# Substitutions in a minibinder against RNA polymerase subunit RPC12/RpoP

The target is the DNA-directed RNA polymerase subunit RPC12/RpoP from Eubacteriales, or possibly one domain of it. Its binding site spans strands and adjoining loops, where hydrophobic side chains lie among several basic ones.

Target sequence: MDKLYYCLDCKRIFTETNGCSYCASQNTKALVKSAPVNVIGTKTKGNVLKIQGDMVQLLLVDEKNNRYIKEFQADKIRKVL

Starting binder, 81 residues: WNFNLNFNGGFSMYEFMLHMEIKDLQSGLFDLSDKLGISEDEFEKAWDKSMEPMEKSKSDEAMEIVIRNQKALLKRYRALQ

Computed backbone of the complex, before any changes:
Amino acid sequence: MDKLYYCLDCKRIFTETNGCSYCASQNTKALVKSAPVNVIGTKTKGNVLKIQGDMVQLLLVDEKNNRYIKEFQADKIRKVL
Amino acid sequence: WNFNLNFNGGFSMYEFMLHMEIKDLQSGLFDLSDKLGISEDEFEKAWDKSMEPMEKSKSDEAMEIVIRNQKALLKRYRALQ
Repeated sequence: MDKLYYCLDCKRIFTETNGCSYCASQNTKALVKSAPVNVIGTKTKGNVLKIQGDMVQLLLVDEKNNRYIKEFQADKIRKVL
Repeated sequence: WNFNLNFNGGFSMYEFMLHMEIKDLQSGLFDLSDKLGISEDEFEKAWDKSMEPMEKSKSDEAMEIVIRNQKALLKRYRALQ
């Protein structure tokens, strides 16, 4: 149960395997580690380190170029590329 | 960053270094693709293709293959300059 998917059309991230729960698109792929994501509503970007249910551990960089790790719910992040 | 003091959550210093290398390659490839006039859609497809080994495996070996793919893509883009 430690798999997440993203929509290639809207870039939202979800647990459902039968299409995007946000826009109903069937154009979806598995979210893989090291995938680039953005924290919704911010300019904060990170890369996926670990997926645990609907929580995602991200590698982040602050404005002083310090690396840190923080966990986000899947509905708070979206795929960037 | 000390290579074995903060590795909670099931990854090694080596795995962390592989994540950082992918992140650096992402930045370099994006900047070069923009300079070359490659569309964001075309770059996204090339990047996703490079990440394919991670769709089936979370191993360090899969990450090493990804890095090899991304270095090859970088070489191809440099040849277009």

All structures and effects on binding are computed from a model of the interface, not measured. Each step alters the template, meaning the best design so far, and substitutions carry forward only when the variant replaces it.

1. E15I/H19N/E44R alters three polar binder residues. In helix 1, E15 forms a salt bridge with target K33, while H19 touches target K33 and L49 and hydrogen-bonds to S34. In helix 2, E44 pairs with target K11 and touches L81. Should the binder carry these substitutions, its affinity is predicted to fall. The variant cannot be placed reliably, so its contacts are unknown. Removing two acids that face lysines is a plausible cause.

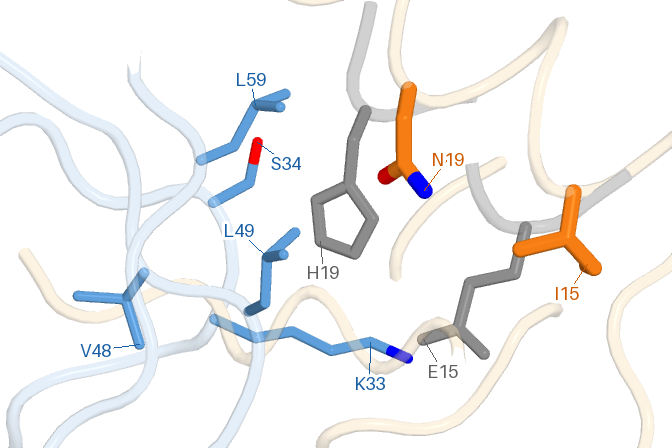
H19N and E15I overlaid on the template's pose near target K33, S34 and L49, with old side chains gray, new ones orange and target residues blue. Throughout, dashed lines are the polar contacts of just the one model drawn; the discussion ignores those that don't recur across predictions.

2. W47F changes a helix 2 tryptophan that rests against the target's terminal L81. Set against the template, the variant is a far stronger predicted binder and replaces it. F47 touches both target P36 and L81. Binder F30 gains contact with target P36 and K45, and binder Q26 leaves P36 to hydrogen-bond with the target S34 backbone. The smaller ring may let these neighbors settle more favorably.

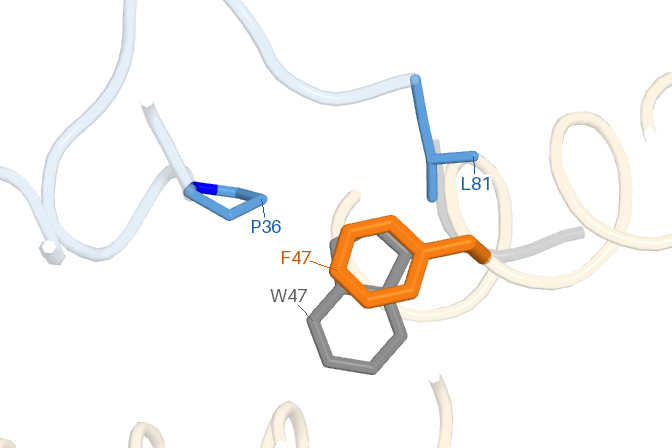
W47F beside target P36 and L81.

3. F16I/K23M/K58D changes two helix 1 residues and a loop residue. F16 touches target L59 and I69, K23 lies against target N47, L59 and V61, and K58 makes a backbone hydrogen bond to target K33. Predicted binding improves, and all three substitutions join the template. M23 spreads across target G46, N47, L59, L60 and R67, D58 keeps the backbone bond, and I16 only grazes target I69. Methionine may suit this partly hydrophobic strand surface, and shedding two lysines may suit the basic site, but the contributions cannot be separated.

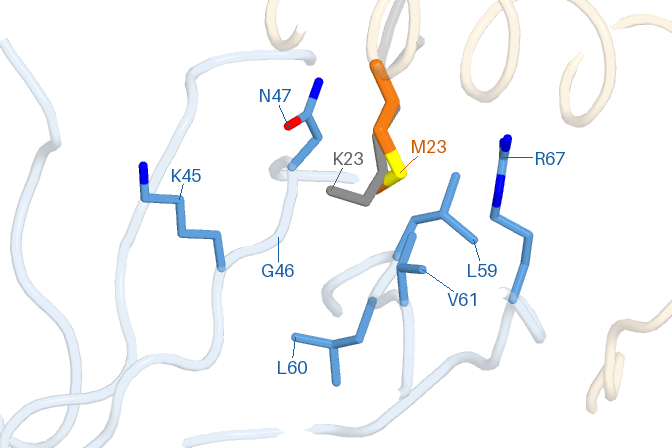
K23M among target G46, N47, L59, L60, V61 and R67.

4. F47K puts a lysine in place of the ring lying on target P36 and L81. In the model it hurts binding severely. K47 hydrogen-bonds to the target L81 backbone, but the ring's packing is gone and binder F30 loses target P36. One polar bond apparently cannot replace this hydrophobic cluster.

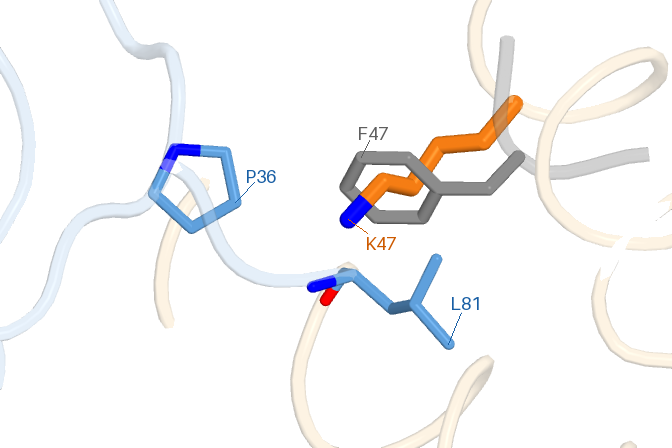
F47K beside target P36 and L81.

5. Q26M replaces a helix 1 glutamine that hydrogen-bonds to target N47 and the S34 backbone. If the binder takes it on, engagement is expected to be impaired. M26 settles against target P36 and L81, while binder F30 loses both. Methionine seems to give up the hydrogen bonds only to compete for surface that is already covered.

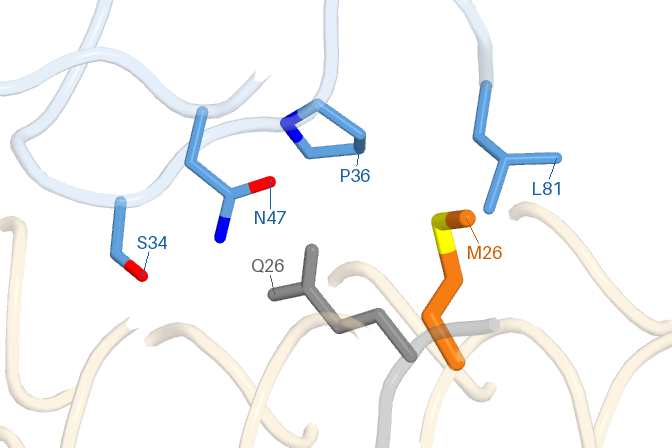
Q26M with target S34, P36, N47 and L81.

6. M51Y enlarges a helix 2 residue that touches target S34. With this substitution, predicted affinity holds about steady, and the template stays. Y51 contacts target V32, S34 and A35 and hydrogen-bonds to the S34 backbone. Binder Q26 loses its own bond to that backbone, so gains and losses may cancel.

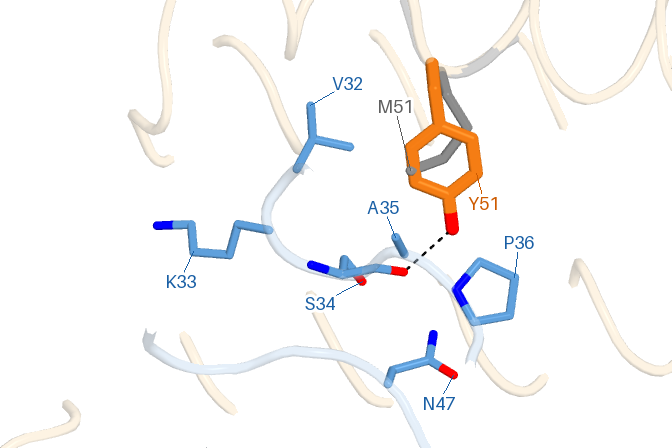
M51Y near target V32, S34 and A35.

7. N2Y lies in the binder's N-terminal loop, where N2 touches target N66 and shares a backbone hydrogen bond with target R67. The variant is modelled as roughly equivalent to the template. Y2 merely brushes target R67 and Y68, which suggests that the original contacts contribute little.

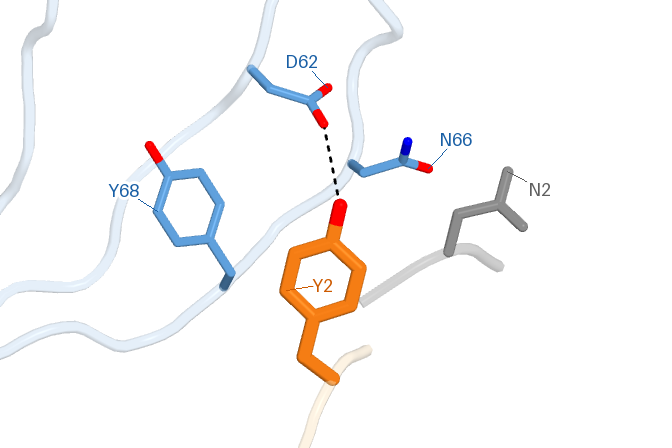
N2Y near target D62, N66 and Y68, with the template overlaid on the variant's pose.

8. L5V shortens a residue of the same loop that has marginal contact with target I69. Computed binding holds. V5 makes no lasting contact, and there was probably little to lose.

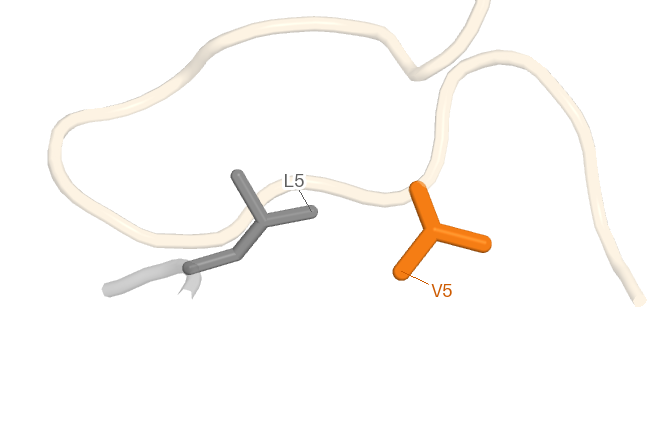
L5V, with the template overlaid on the variant's pose and no target residue close enough to draw.

9. N4F replaces a loop asparagine that skims target Y68 and I69. It neither helps nor hurts predicted binding. F4 finds no consistent partner on the target, so its added hydrophobic surface apparently goes unused.

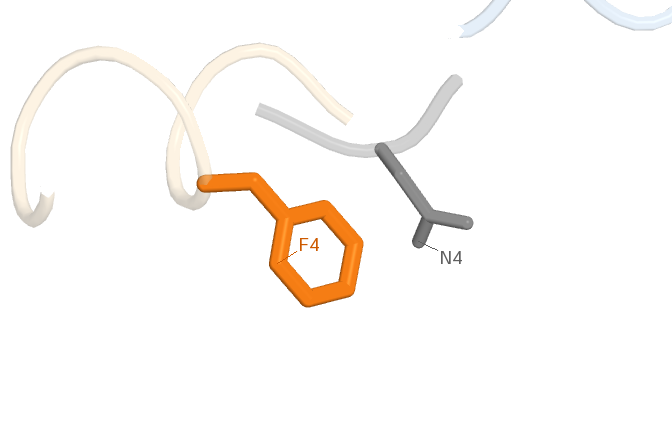
N4F, with the template superimposed on the variant and no target residue in range.

10. H19Q/D24W/F43M spans helices 1 and 2. H19 touches target K33 and L49 and bonds to S34, D24 forms a salt bridge with target R67, and F43 rests on target L81. Engagement is expected to be preserved. Q19 keeps the S34 bond and M43 keeps the L81 contact, whereas W24 has no stable partner. The salt bridge may be dispensable, although the other substitutions could mask its loss.

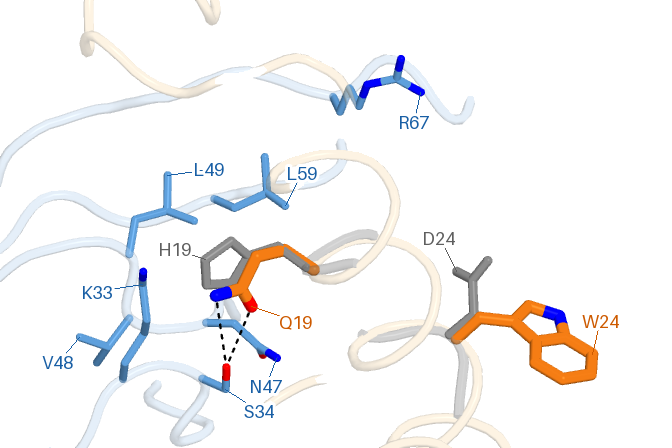
H19Q and D24W with target K33, S34, L49 and R67.

11. F3V removes an N-terminal ring that only grazes target R67. Should the binder carry it, affinity is predicted to stay level. V3 has no persistent target contact, consistent with a position at the fringe of the interface.

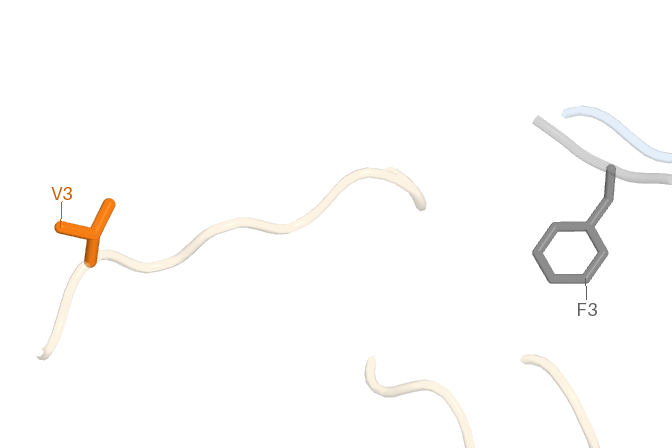
F3V, with the template overlaid on the variant's pose and no target residue near enough to show.

12. N4Q/D24P/M51F changes the loop residue skimming target Y68 and I69, the helix 1 acid paired with target R67, and the helix 2 methionine on target S34. The variant is a far weaker predicted binder than the template. The binder shifts, P24 has no stable contact, and binder H19 loses its bond to target S34. Q4 brushes target K50, and F51 covers target V32, S34 and A35, much as tyrosine does. Since other replacements at all three positions are tolerated, distortion of helix 1 by proline is the likeliest cause, though it is not isolated.

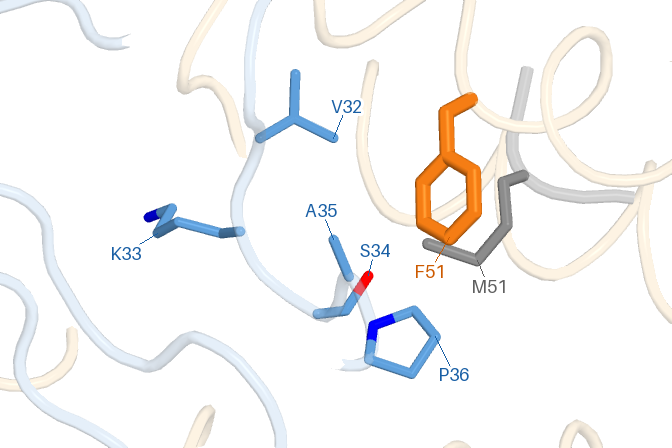
M51F near target V32, S34 and A35.

13. M54V shortens a helix 2 side chain lying against target V32 and K33. Modelled binding is essentially unchanged. V54 reaches both residues, and binder D58 now forms a salt bridge with target K33. A smaller hydrophobic group appears sufficient here.

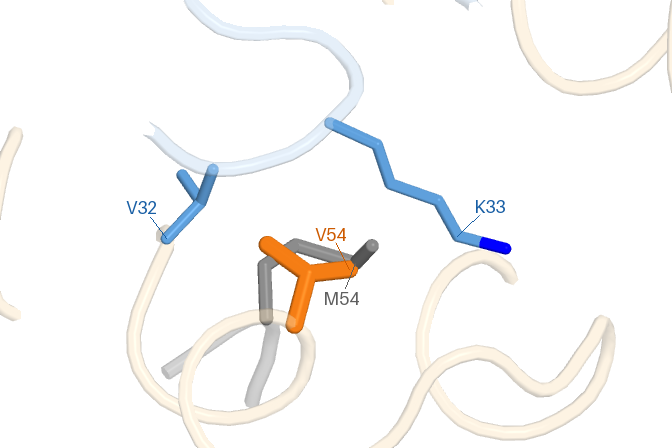
M54V beside target V32 and K33.

14. F3W enlarges the loop ring that lightly touches target R67. The computed effect is neither helpful nor harmful. Like valine, tryptophan makes no sustained contact, so size seems to matter little at this position.

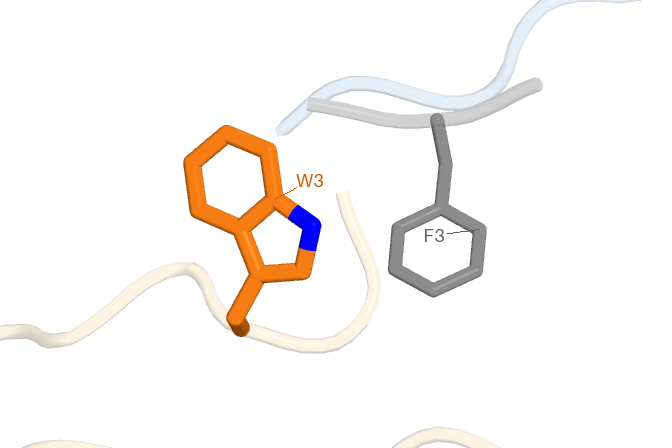
F3W, with the template superimposed on the variant and no target residue within drawing range.

15. F11H/F47W/E55T changes a loop ring that contacts target L49, K50 and Q57, along with two helix 2 residues: F47, on target P36 and L81, and E55, paired with target K29. If the binder takes these on, engagement is expected to weaken. H11 keeps target L49 and hydrogen-bonds to Q57 but loses K50, and T55 gives up the salt bridge. W47 still touches P36 and L81, while binder Q26 loses its bond to target N47. Step 2 suggests that the returning tryptophan contributes, although either other substitution may add to the cost.

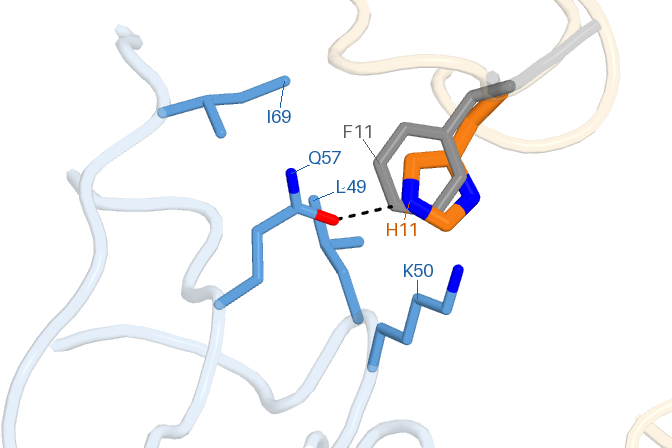
F11H with target L49, K50, Q57 and I69.

16. H19A truncates the helix 1 histidine that touches target K33 and L49 and hydrogen-bonds to S34. Predicted affinity rises, and the variant becomes the template. A19 only grazes target L49 and L59, so the contacts do not explain the gain. Alanine's strong helix preference, or relief of crowding, may be responsible.

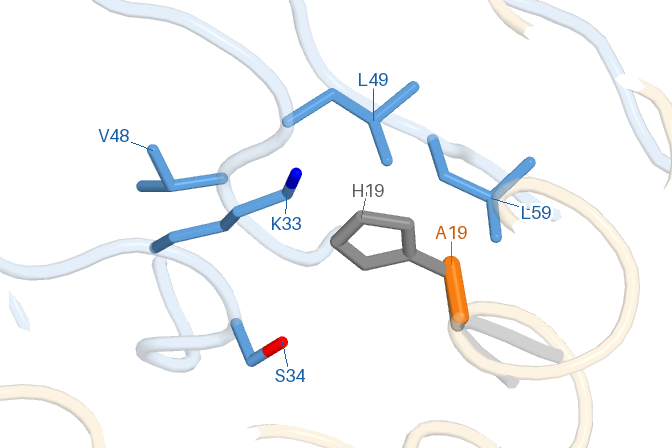
H19A near target K33, S34, L49 and L59.

17. E44Q neutralizes the helix 2 acid paired with target K11. Against the template, the variant is predicted to be an equivalent binder, and it is not carried forward. Q44 rests on target L81 instead, so the salt bridge is probably either minor or offset by that contact.

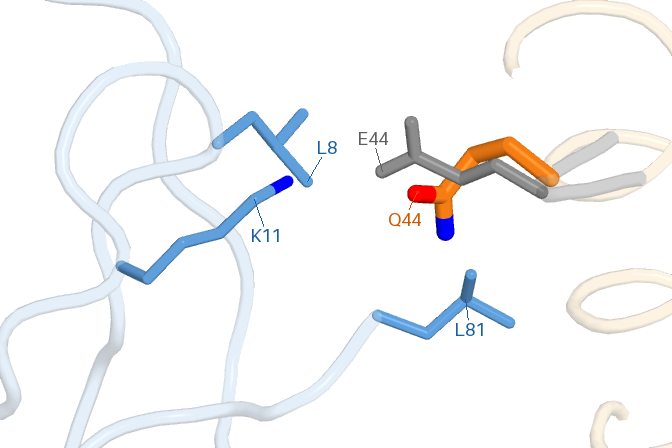
E44Q with target L8, K11 and L81.

The best design overall is the step 16 variant, which carries F16I/H19A/K23M/W47F/K58D. Its interface is confidently modelled, and its predicted binding is far better than that of the starting binder.

Final sequence: WNFNLNFNGGFSMYEIMLAMEIMDLQSGLFDLSDKLGISEDEFEKAFDKSMEPMEKSDSDEAMEIVIRNQKALLKRYRALQ

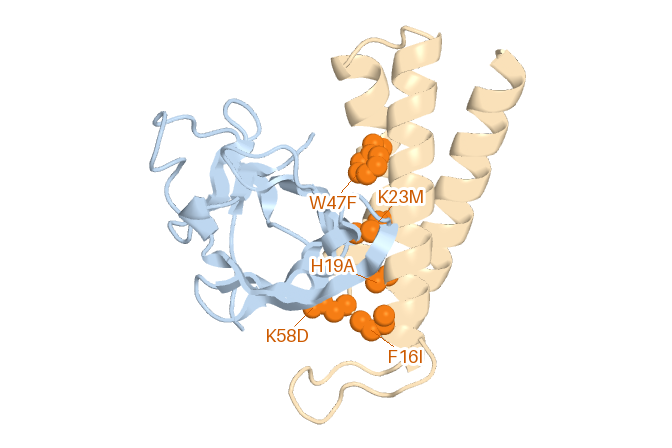
The final complex, with the target pale blue, the binder pale orange and side chains that differ from the start shown as orange spheres.

The predictions favor a hydrophobic cluster over target P36 and L81, formed by binder F30, F43 and F47, with phenylalanine strongly preferred to tryptophan or lysine at position 47. Beside it, they favor a hydrogen-bonding glutamine at binder position 26, facing target S34 and N47, and a small alanine at position 19. Binder M23 and F11 cover the target's strands with nonpolar side chains, although neither is tested alone. Binder acids E15, D24, E44, D48, E55 and D58 face the target's basic residues, but not every salt bridge appears necessary. Binder positions 2 to 5, 51 and 54 accept the single substitutions tried without predicted benefit. The predictions argue against extra bulk or positive charge at position 47 and methionine at position 26 and, less certainly, against proline within helix 1 or removing several interface acids together.